Target, an EthD domain-containing protein from Sphingobium: MALNGAKPGEEAEFERWYDEVHIPEILSVPGFVSARRFRIVNTNVQGGGGWSNMSLYEIETDDLPGALGALQGALGPLTPAMDASASANLIGSEIRIFTA
Binder, a nanobody (VHH), as it starts: QVQLQESGGGLVQAGGSLRLSCAASGGDVRSFAMAWFRQAPGKAREFAAGIFPYSDKTDYEDSVKGRFTISRDNAKNTMYLQMNSLKPEDTAVYYCAAHNNIFVYDLDPEGLYDYWGKGTQVTVSS

Structure prediction before any mutation:
Amino acid sequence: MALNGAKPGEEAEFERWYDEVHIPEILSVPGFVSARRFRIVNTNVQGGGGWSNMSLYEIETDDLPGALGALQGALGPLTPAMDASASANLIGSEIRIFTA
Amino acid sequence: QVQLQESGGGLVQAGGSLRLSCAASGGDVRSFAMAWFRQAPGKAREFAAGIFPYSDKTDYEDSVKGRFTISRDNAKNTMYLQMNSLKPEDTAVYYCAAHNNIFVYDLDPEGLYDYWGKGTQVTVSS
Repeated sequence: MALNGAKPGEEAEFERWYDEVHIPEILSVPGFVSARRFRIVNTNVQGGGGWSNMSLYEIETDDLPGALGALQGALGPLTPAMDASASANLIGSEIRIFTA
Repeated sequence: QVQLQESGGGLVQAGGSLRLSCAASGGDVRSFAMAWFRQAPGKAREFAAGIFPYSDKTDYEDSVKGRFTISRDNAKNTMYLQMNSLKPEDTAVYYCAAHNNIFVYDLDPEGLYDYWGKGTQVTVSS
């Protein structure tokens, strides 16, 4: 999961770059099998966190460090539209799936 | 808290070699983007060398490429800068820096890094 956002006034270009450039780079990496993009509509993080966007990736791998290393090899330049002063990520191992 | 401590600086004659070390605590160097920056007297601090998280991928400032090698030892939780063929213009305070993120696009922006060492002096005499 990745948390980030655009510089003020750059939201449209940030979202375009993310969808058209960044996601294809990430999904080209073996083990990265899906991506979902979200605009953040609410948070209870103290101070608000400073993020406007969230991305959720599904990784299927027997070698997580190797997959993360391969990700670094696939990533291109950062868009000037991204607010580089704030980002966060979390990596979790799936425990259980529930469906309705 | 992540803390970084440099060592290995000193005085060396031109053409000589030094190895700088950056020992980390409170975090895993494998997972960090890590870099060496340097600041010559009266100049802005500038990127010298960097290494991507989880990877052997590296980047170097043109003036040090082929002479400097950045590496890390995950078992010792330490990053290194091997500096060979040193020149008087390599004289600077060298800082190690780290950023904990799995999405790292570019190693050279100074603003990328959240954690900094205090610096170690390298002096290259002619």

Residues in both chains are numbered sequentially along the sequences shown, not by an antibody scheme. Every structure here is a computed model, and every effect on binding is a computed judgement, drawn from how a structure prediction model rates the interface; nothing is measured.

The site on the target is largely greasy. Helices supply H22, I26, P65, L68, G69, L71, Q72 and G73, strands supply Y57 and N89, and loops supply L75, G76, P77, L78 and I91. The nanobody meets this surface with its three CDR loops. Each candidate below is compared with the parent sequence, meaning the best design so far. Try to answer each question before reading the result.

## Candidate 1: P53->N and F103->I

In the parent sequence, P53 in CDR2 rests against target Q72. F103 in CDR3 fills a greasy patch made by target A2, I26, Y57 and L71. One mutation puts a polar amide in place of proline; the other swaps an aromatic ring for a smaller branched chain. How is the thermodynamic favourability of binding affected by P53->N plus F103->I?

Result: It is predicted to go down, so the parent sequence stays. The model cannot place either new side chain with confidence. Isoleucine may fill the F103 patch less well than a flat ring, but the pair doesn't show which mutation costs more.

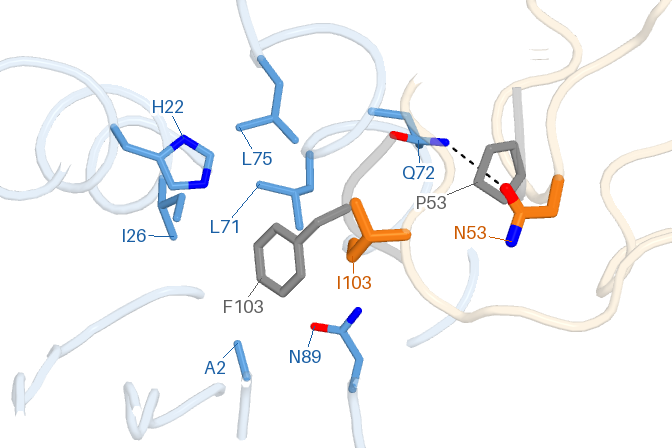
Close-up of P53->N and F103->I, with the old side chains gray, the new ones orange and target residues including I26, L71 and Q72 blue. In every panel, a dashed line is a polar contact in that particular model; some don't hold up in repeat predictions, and the text doesn't count them.

## Candidate 2: F103->Y and Y105->F

Here a hydroxyl is added at F103, which sits against target A2, I26, Y57 and L71, and another is removed at Y105. Y105, also in CDR3, hydrogen-bonds to target H22 and lies against H22 and L78. Claim: the F103->Y, Y105->F variant is a better predicted binder than the parent sequence. Agree or disagree?

Result: Disagree; it is predicted to bind worse, and the parent sequence is kept. Neither new ring has a reliable position in the model. Phenylalanine at 105 cannot make the side-chain hydrogen bond to H22, and the added hydroxyl at 103 may suit a greasy patch poorly.

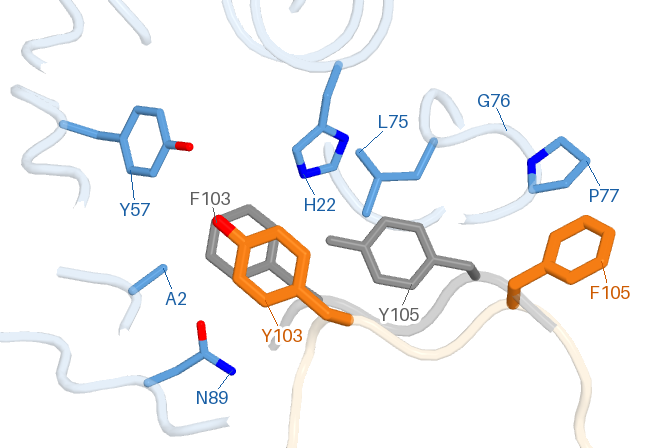
Close-up of F103->Y and Y105->F near target residues including A2, H22 and Y57.

## Candidate 3: S55->Y

S55 is a small CDR2 residue lying against target G69 and Q72. This single mutation replaces it with a large aromatic one. I'm tempted to drop S55->Y from the panel. Would that mean missing a better predicted binder?

Result: No, drop it; predicted binding declines and the parent sequence stands. The model gives Y55 no dependable position. A likely reason is size: tyrosine is far bulkier than the serine that fits here.

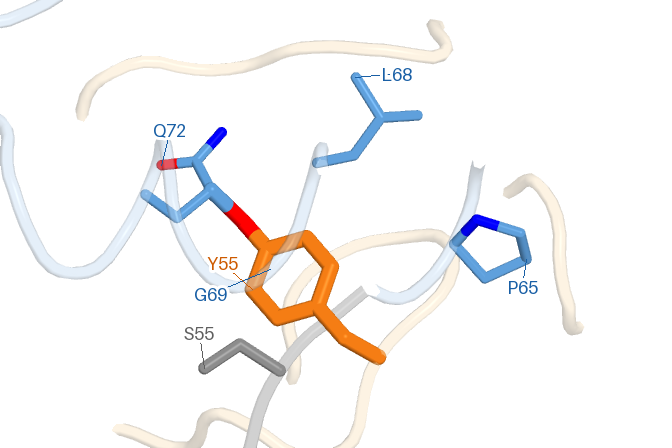
Close-up of S55->Y near target residues P65, L68, G69 and Q72.

## Candidate 4: F103->Q

F103 is tested alone this time. Its ring, against target A2, I26, Y57 and L71, gives way to a polar amide chain. How is the thermodynamic favourability of binding affected by F103->Q?

Result: It is expected to go down, and the parent sequence is unchanged. Q103 has no trustworthy placement. With only one mutation, the loss belongs to this position, probably because a polar chain is a poor substitute for an aromatic ring on a mostly greasy patch.

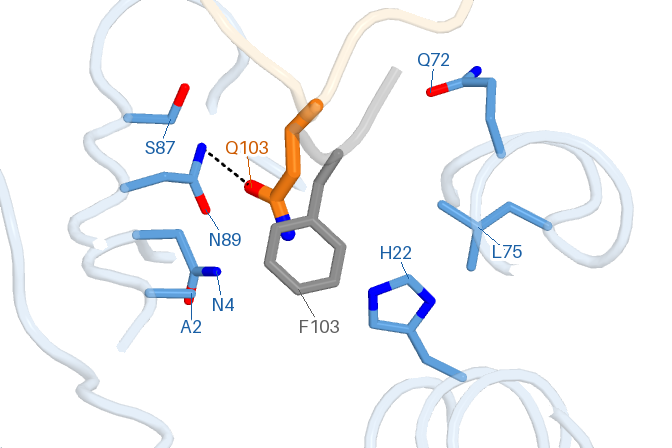
Close-up of F103->Q near target residues including A2, H22, Q72 and N89.

## Candidate 5: K57->H, I102->T and F103->M

K57 in CDR2 uses its side chain to hydrogen-bond to the backbone of target Q72. I102 in CDR3 lies against L68, N89 and I91, and its own backbone hydrogen-bonds to Q72. F103 covers its usual patch of A2, I26, Y57 and L71. Claim: the K57->H, I102->T, F103->M variant is a better predicted binder than the parent sequence. Agree or disagree?

Result: Disagree; the prediction is worse binding, so nothing carries forward. None of the three new side chains is placed confidently. Threonine is smaller and more polar than isoleucine, and methionine lacks a ring, so greasy contact may be lost, though the shares cannot be separated.

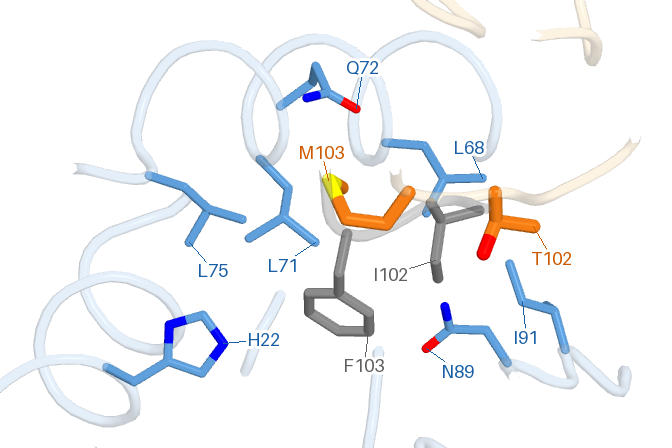
Close-up of I102->T and F103->M near target residues including L68, L71, Q72 and I91.

## Candidate 6: K57->H and F103->W

K57 again gives up the lysine that bonds to the backbone of target Q72. F103, against A2, I26, Y57 and L71, becomes the larger aromatic tryptophan. I'm tempted to drop K57->H plus F103->W from the panel. Would that mean missing a better predicted binder?

Result: No, drop it; binding is predicted to decline, and the parent sequence remains. The model is unsure where both new side chains sit. Tryptophan keeps the aromatic character but may be too big for the space, while histidine is shorter than lysine; either could contribute.

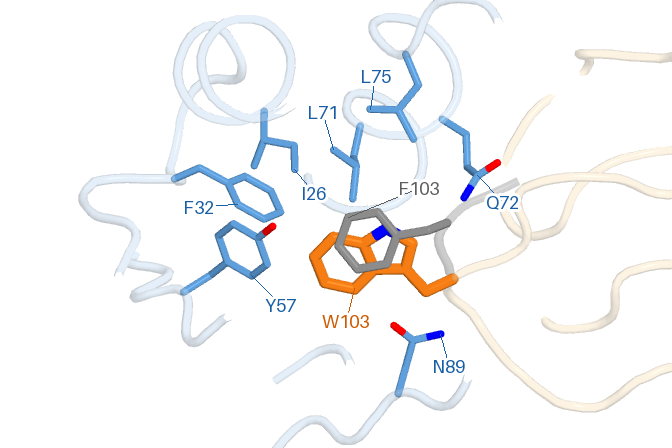
Close-up of F103->W near target residues including I26, Y57, L71 and N89.

## Candidate 7: F103->Y and Y105->I

F103->Y returns, beside target A2, I26, Y57 and L71, with a different partner. Y105, which bonds to H22 and lies against H22 and L78, becomes a purely greasy isoleucine. How is the thermodynamic favourability of binding affected by F103->Y plus Y105->I?

Result: It goes down, by prediction, and the parent sequence holds. Neither replacement settles into a confident position. Isoleucine has no polar group with which to keep the H22 hydrogen bond, but the two mutations remain entangled.

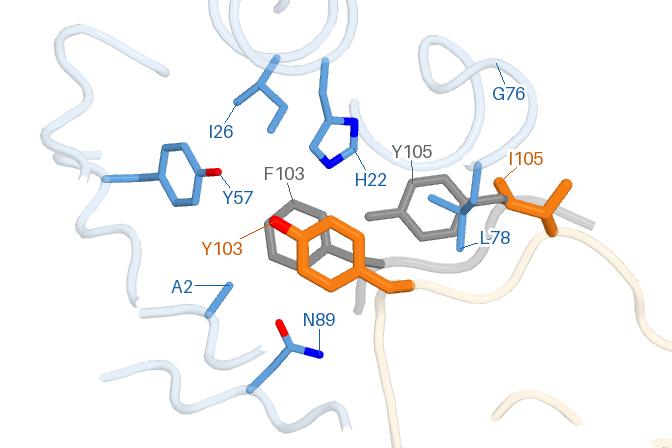
Close-up of F103->Y and Y105->I near target residues including H22, I26, Y57 and L78.

## Candidate 8: I102->T and F103->K

I102 touches target L68, N89 and I91 and bonds to Q72 through its backbone; F103 covers A2, I26, Y57 and L71. The mutations bring in a small polar residue and a positively charged one. Claim: the I102->T, F103->K variant is a better predicted binder than the parent sequence. Agree or disagree?

Result: Disagree; it is modelled as a worse binder, and the parent sequence stays in place. Both new side chains lack a confident position. A charge placed where a greasy ring sat is a plausible cost, with threonine perhaps adding to it.

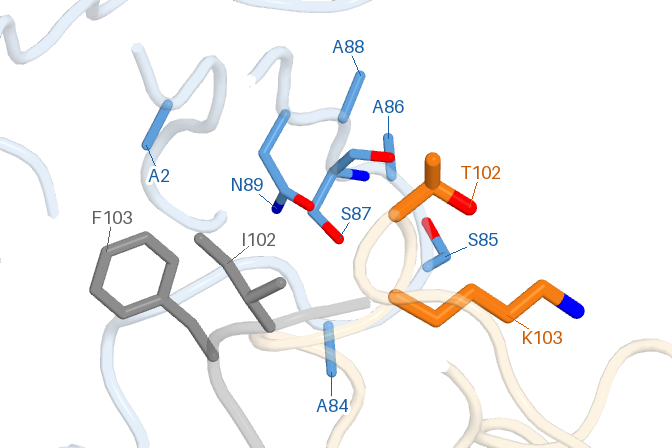
Close-up of I102->T and F103->K, laid onto the earlier design's pose, near target residues including A2, S87 and N89.

## Candidate 9: Y54->M

Y54 in CDR2 lies against target P65 and L68. The single mutation to methionine keeps a greasy chain but removes the ring and its hydroxyl. I'm tempted to drop Y54->M from the panel. Would that mean missing a better predicted binder?

Result: No, drop it; predicted binding gets worse, and the parent sequence is retained. M54 has no well-defined position in the model. The flexible chain probably covers P65 and L68 less well than tyrosine's flat ring.

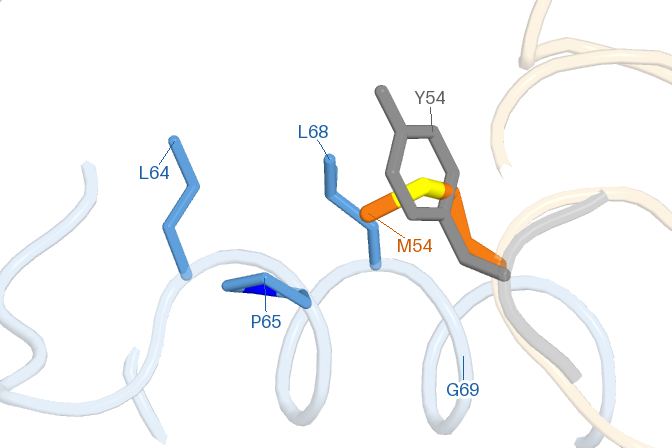
Close-up of Y54->M, laid onto the earlier design's pose, near target residues L64, P65, L68 and G69.

## Candidate 10: F52->R

F52 in CDR2 places a greasy ring against target Q72, a polar residue. Arginine is long, flexible and positively charged. How is the thermodynamic favourability of binding affected by F52->R?

Result: It is predicted to go up, and R52 joins the parent sequence. R52 still lies against Q72, while Y105 shifts from L78 towards G76 and P77. A polar, charged chain may suit Q72 better than phenylalanine does.

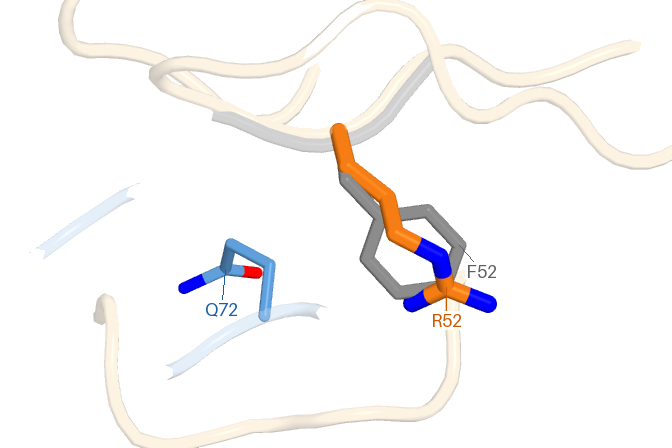
Close-up of F52->R beside target residue Q72.

## Candidate 11: Y54->W, G111->R and L112->P

Y54 still covers target P65 and L68. Late in CDR3, G111 only grazes S85, and L112 rests on A84. Claim: the Y54->W, G111->R, L112->P variant is a better predicted binder than the parent sequence. Agree or disagree?

Result: Disagree; it is predicted to bind worse, and the parent sequence keeps R52 alone. W54 holds on to P65 and L68, R111 reaches A84 and P112 meets S85. R52 gains a hydrogen bond to the backbone of Q72, and N101 gains bonds to S87, while Y105 loses P77. These contacts don't explain the decline.

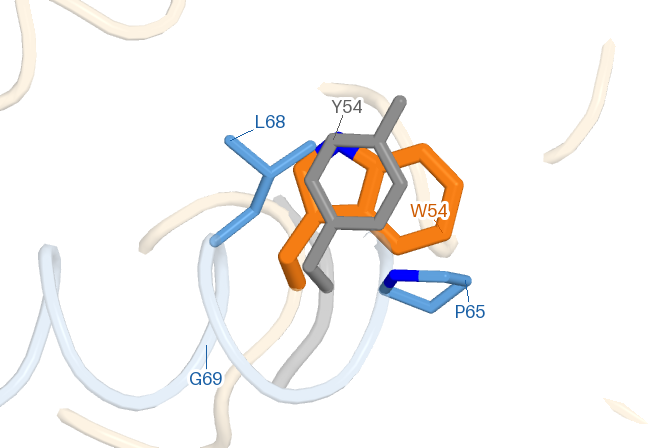
Close-up of Y54->W near target residues P65, L68 and G69.

## Candidate 12: I102->V and P109->I

In the current parent sequence, I102 lies against target L68, L71 and I91, with backbone hydrogen bonds to Q72 and N89. P109, also in CDR3, has no steady contact with the target. I'm tempted to drop I102->V plus P109->I from the panel. Would that mean missing a better predicted binder?

Result: Yes, keep it; it is predicted to bind better, and both mutations enter the parent sequence. V102 lies against L71 and Q72, and I109 still touches nothing steadily. N101 now bonds to N89, V104 bonds to Q72 through its backbone, and F103 trades A2 and Y57 for L75. Valine, slightly smaller but still greasy, may let the loop settle, yet the gain cannot be assigned to either mutation.

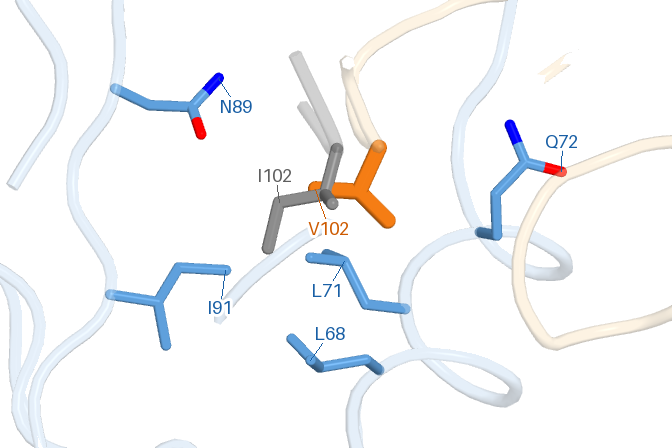
Close-up of I102->V near target residues L68, L71, Q72, N89 and I91.

## Candidate 13: Y54->T and Y105->E

Y54 lies on target P65 and L68, and Y105 now lies on L75, G76 and P77. Both lose their rings, one to a small polar residue and the other to a negatively charged one. How is the thermodynamic favourability of binding affected by Y54->T plus Y105->E?

Result: It is predicted to go down, and by a large margin, so the parent sequence stays. Neither new side chain is confidently placed. Losing two rings from greasy surfaces, with a charge added at one, is a likely cause, though the shares are unknown.

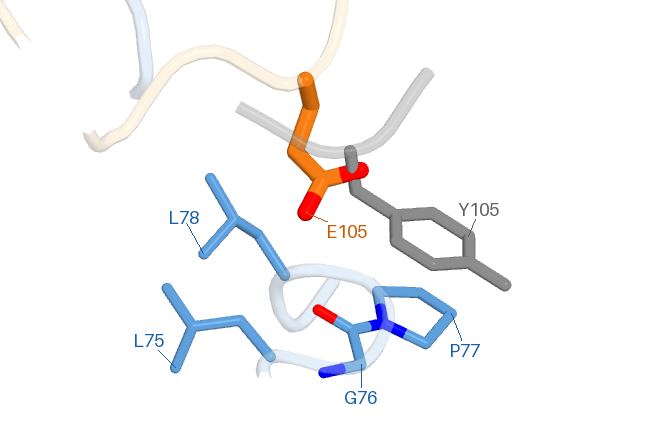
Close-up of Y105->E near target residues L75, G76, P77 and L78.

## Candidate 14: S55->L, N101->S and Y105->H

S55 rests on target G69, N101 hydrogen-bonds to N89, and Y105 lies on L75, G76 and P77. Claim: the S55->L, N101->S, Y105->H variant is a better predicted binder than the parent sequence. Agree or disagree?

Result: Agree, it is predicted to bind better, and all three mutations carry forward. L55 brushes G69, Q72 and G73, S101 keeps the bond to N89, and H105 stays on G76 and P77. V102 also reaches L68, while F103 gives up L75. Histidine is a smaller ring that still suits this surface, but no single mutation can claim the gain.

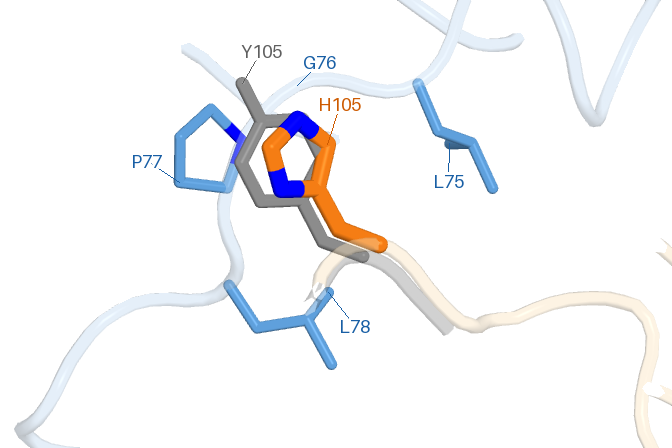
Close-up of Y105->H near target residues L75, G76, P77 and L78.

## Candidate 15: R52->F and H105->Y

Both positions go back to their starting residues. R52 lies against target Q72, and H105 against G76 and P77. I'm tempted to drop R52->F plus H105->Y from the panel. Would that mean missing a better predicted binder?

Result: No, drop it; predicted binding falls sharply, and the parent sequence keeps R52 and H105. F52 still touches Q72, Y105 moves to L78, and V102 loses its backbone hydrogen bond to Q72. Loss of the arginine's charge may matter, but this pair cannot separate the two positions.

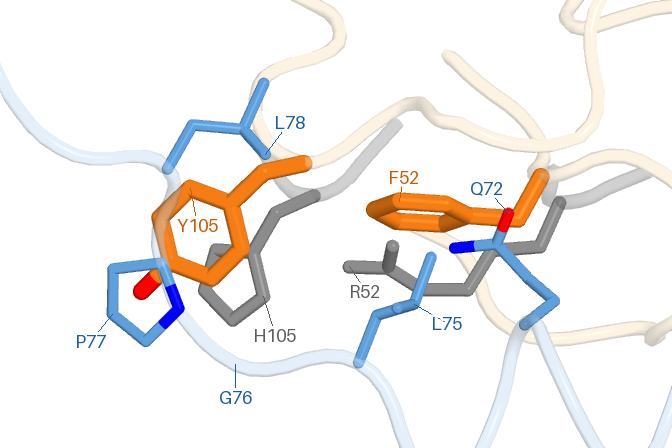
Close-up of R52->F and H105->Y near target residues Q72, L75, G76, P77 and L78.

## Candidate 16: R30->F, L55->F and F103->S

R30 in CDR1 lies against target P65, L55 lightly touches G69, Q72 and G73, and F103 now lies on L71 and N89. How is the thermodynamic favourability of binding affected by R30->F, L55->F and F103->S together?

Result: It is predicted to go down steeply, leaving the parent sequence as it was. None of the three replacements has a confident position. Serine is too small and polar to replace the F103 ring, a probable part of the loss, but the other two may share it.

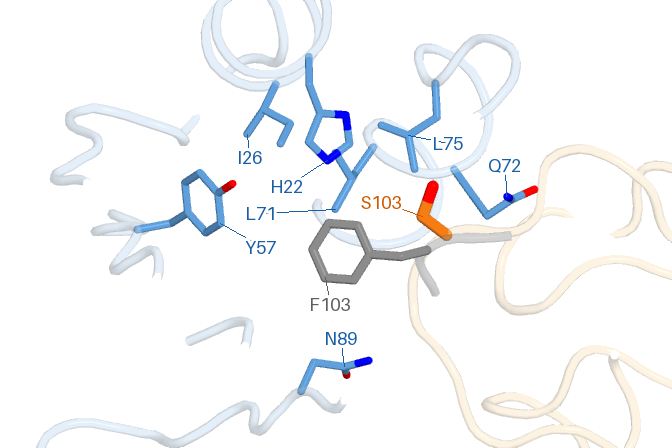
Close-up of F103->S, laid onto the earlier design's pose, near target residues including I26, Y57, L71 and N89.

## Candidate 17: R52->Y

R52, against target Q72, is now changed alone, to an aromatic residue that carries a hydroxyl but no charge. Claim: the R52->Y variant is a better predicted binder than the parent sequence. Agree or disagree?

Result: Disagree; it is predicted to bind far worse, and R52 stays in the parent sequence. Y52 still touches Q72, but V102 again loses its backbone bond to that residue. Contact with Q72 is evidently not enough; the long, charged side chain seems to matter.

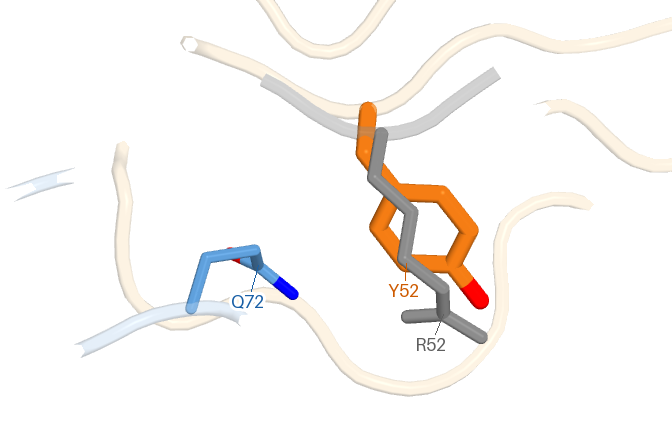
Close-up of R52->Y beside target residue Q72.

## Candidate 18: P53->R, V102->P and F103->L

P53 touches target Q72. V102 lies on L68, L71 and Q72 and bonds to Q72 through its backbone, and F103 lies on L71 and N89. I'm tempted to drop P53->R, V102->P and F103->L from the panel. Would that mean missing a better predicted binder?

Result: No, drop it; predicted binding drops heavily, and the parent sequence is untouched. All three new side chains are placed without confidence. Proline restricts the backbone just where V102 uses it to bond, a plausible cause, though leucine's missing ring and the new arginine are not ruled out.

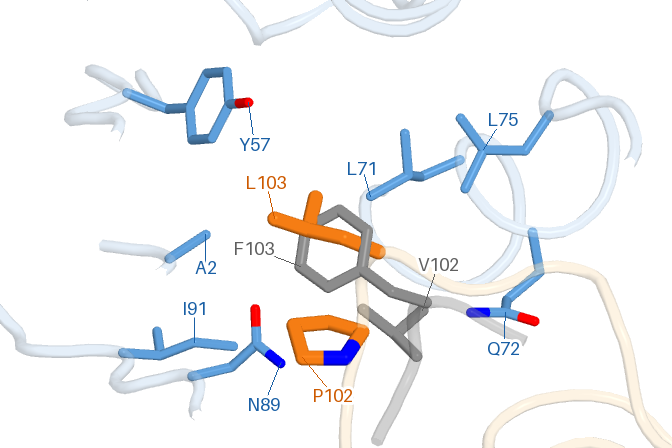
Close-up of V102->P and F103->L near target residues including L71, Q72, N89 and I91.

## Candidate 19: V104->P

V104 in CDR3 contributes a backbone hydrogen bond to target Q72. This single mutation again brings in proline. How is the thermodynamic favourability of binding affected by V104->P?

Result: It is predicted to go down by a wide margin, and the parent sequence stands. P104 lies against L75 and L78, but the bond to Q72 is gone. R52 and V102 no longer lie against Q72, and H105 leaves G76. Gains by H99 on S87, V102 on N89 and F103 on A2 don't make up for this. Proline's rigid backbone is the likely problem.

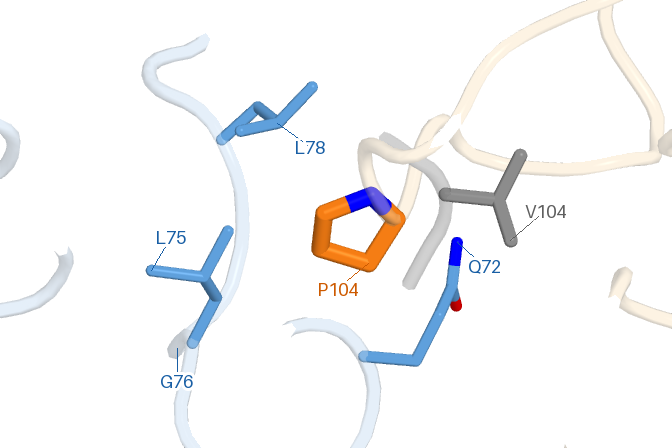
Close-up of V104->P near target residues Q72, L75, G76 and L78.

## The final parent sequence and its lessons

The best design carries F52->R, S55->L, N101->S, I102->V, Y105->H and P109->I: QVQLQESGGGLVQAGGSLRLSCAASGGDVRSFAMAWFRQAPGKAREFAAGIRPYLDKTDYEDSVKGRFTISRDNAKNTMYLQMNSLKPEDTAVYYCAAHNSVFVHDLDIEGLYDYWGKGTQVTVSS

It is predicted to bind far better than the starting nanobody, although the modelled interface is only moderately confident.

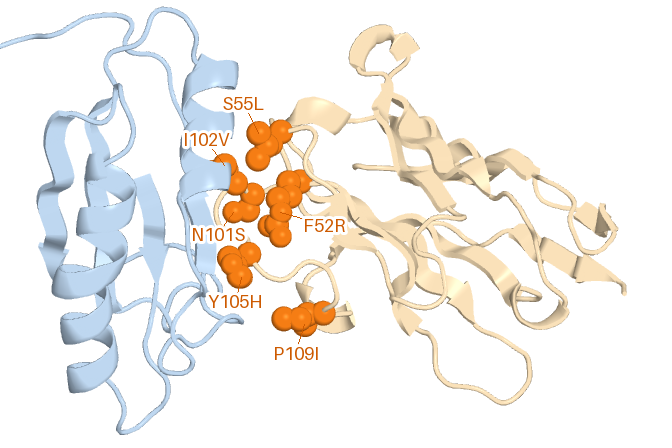
The whole final complex, with the target pale blue, the binder pale orange and the side chains that differ from the start shown as orange spheres.

The predictions favor a binder that gathers around target Q72 and covers the greasy surface beside it. Position 52 has the clearest lesson: arginine helps when introduced alone, and replacing it with tyrosine alone is very costly. Position 104 should keep a residue that leaves the backbone free to bond to Q72, so proline is best avoided.

Position 103 favors phenylalanine. Glutamine fails there by itself, and every other replacement tried belongs to a losing candidate, though always with partners. Position 54 favors tyrosine over methionine, while the evidence against tryptophan and threonine is mixed with other mutations. At position 55, tyrosine alone is too much; leucine appears in a winning group, so moderate size seems acceptable.

The rest is more tentative. Valine at 102, serine at 101 and histidine at 105 all come from winning groups, and they suggest a modest greasy side chain, a small polar one facing N89, and a ring over G76 and P77. Glutamate at 105, threonine or proline at 102, and changes to R30, P53 or K57 appear only in losing groups, so they are cautions rather than proven faults.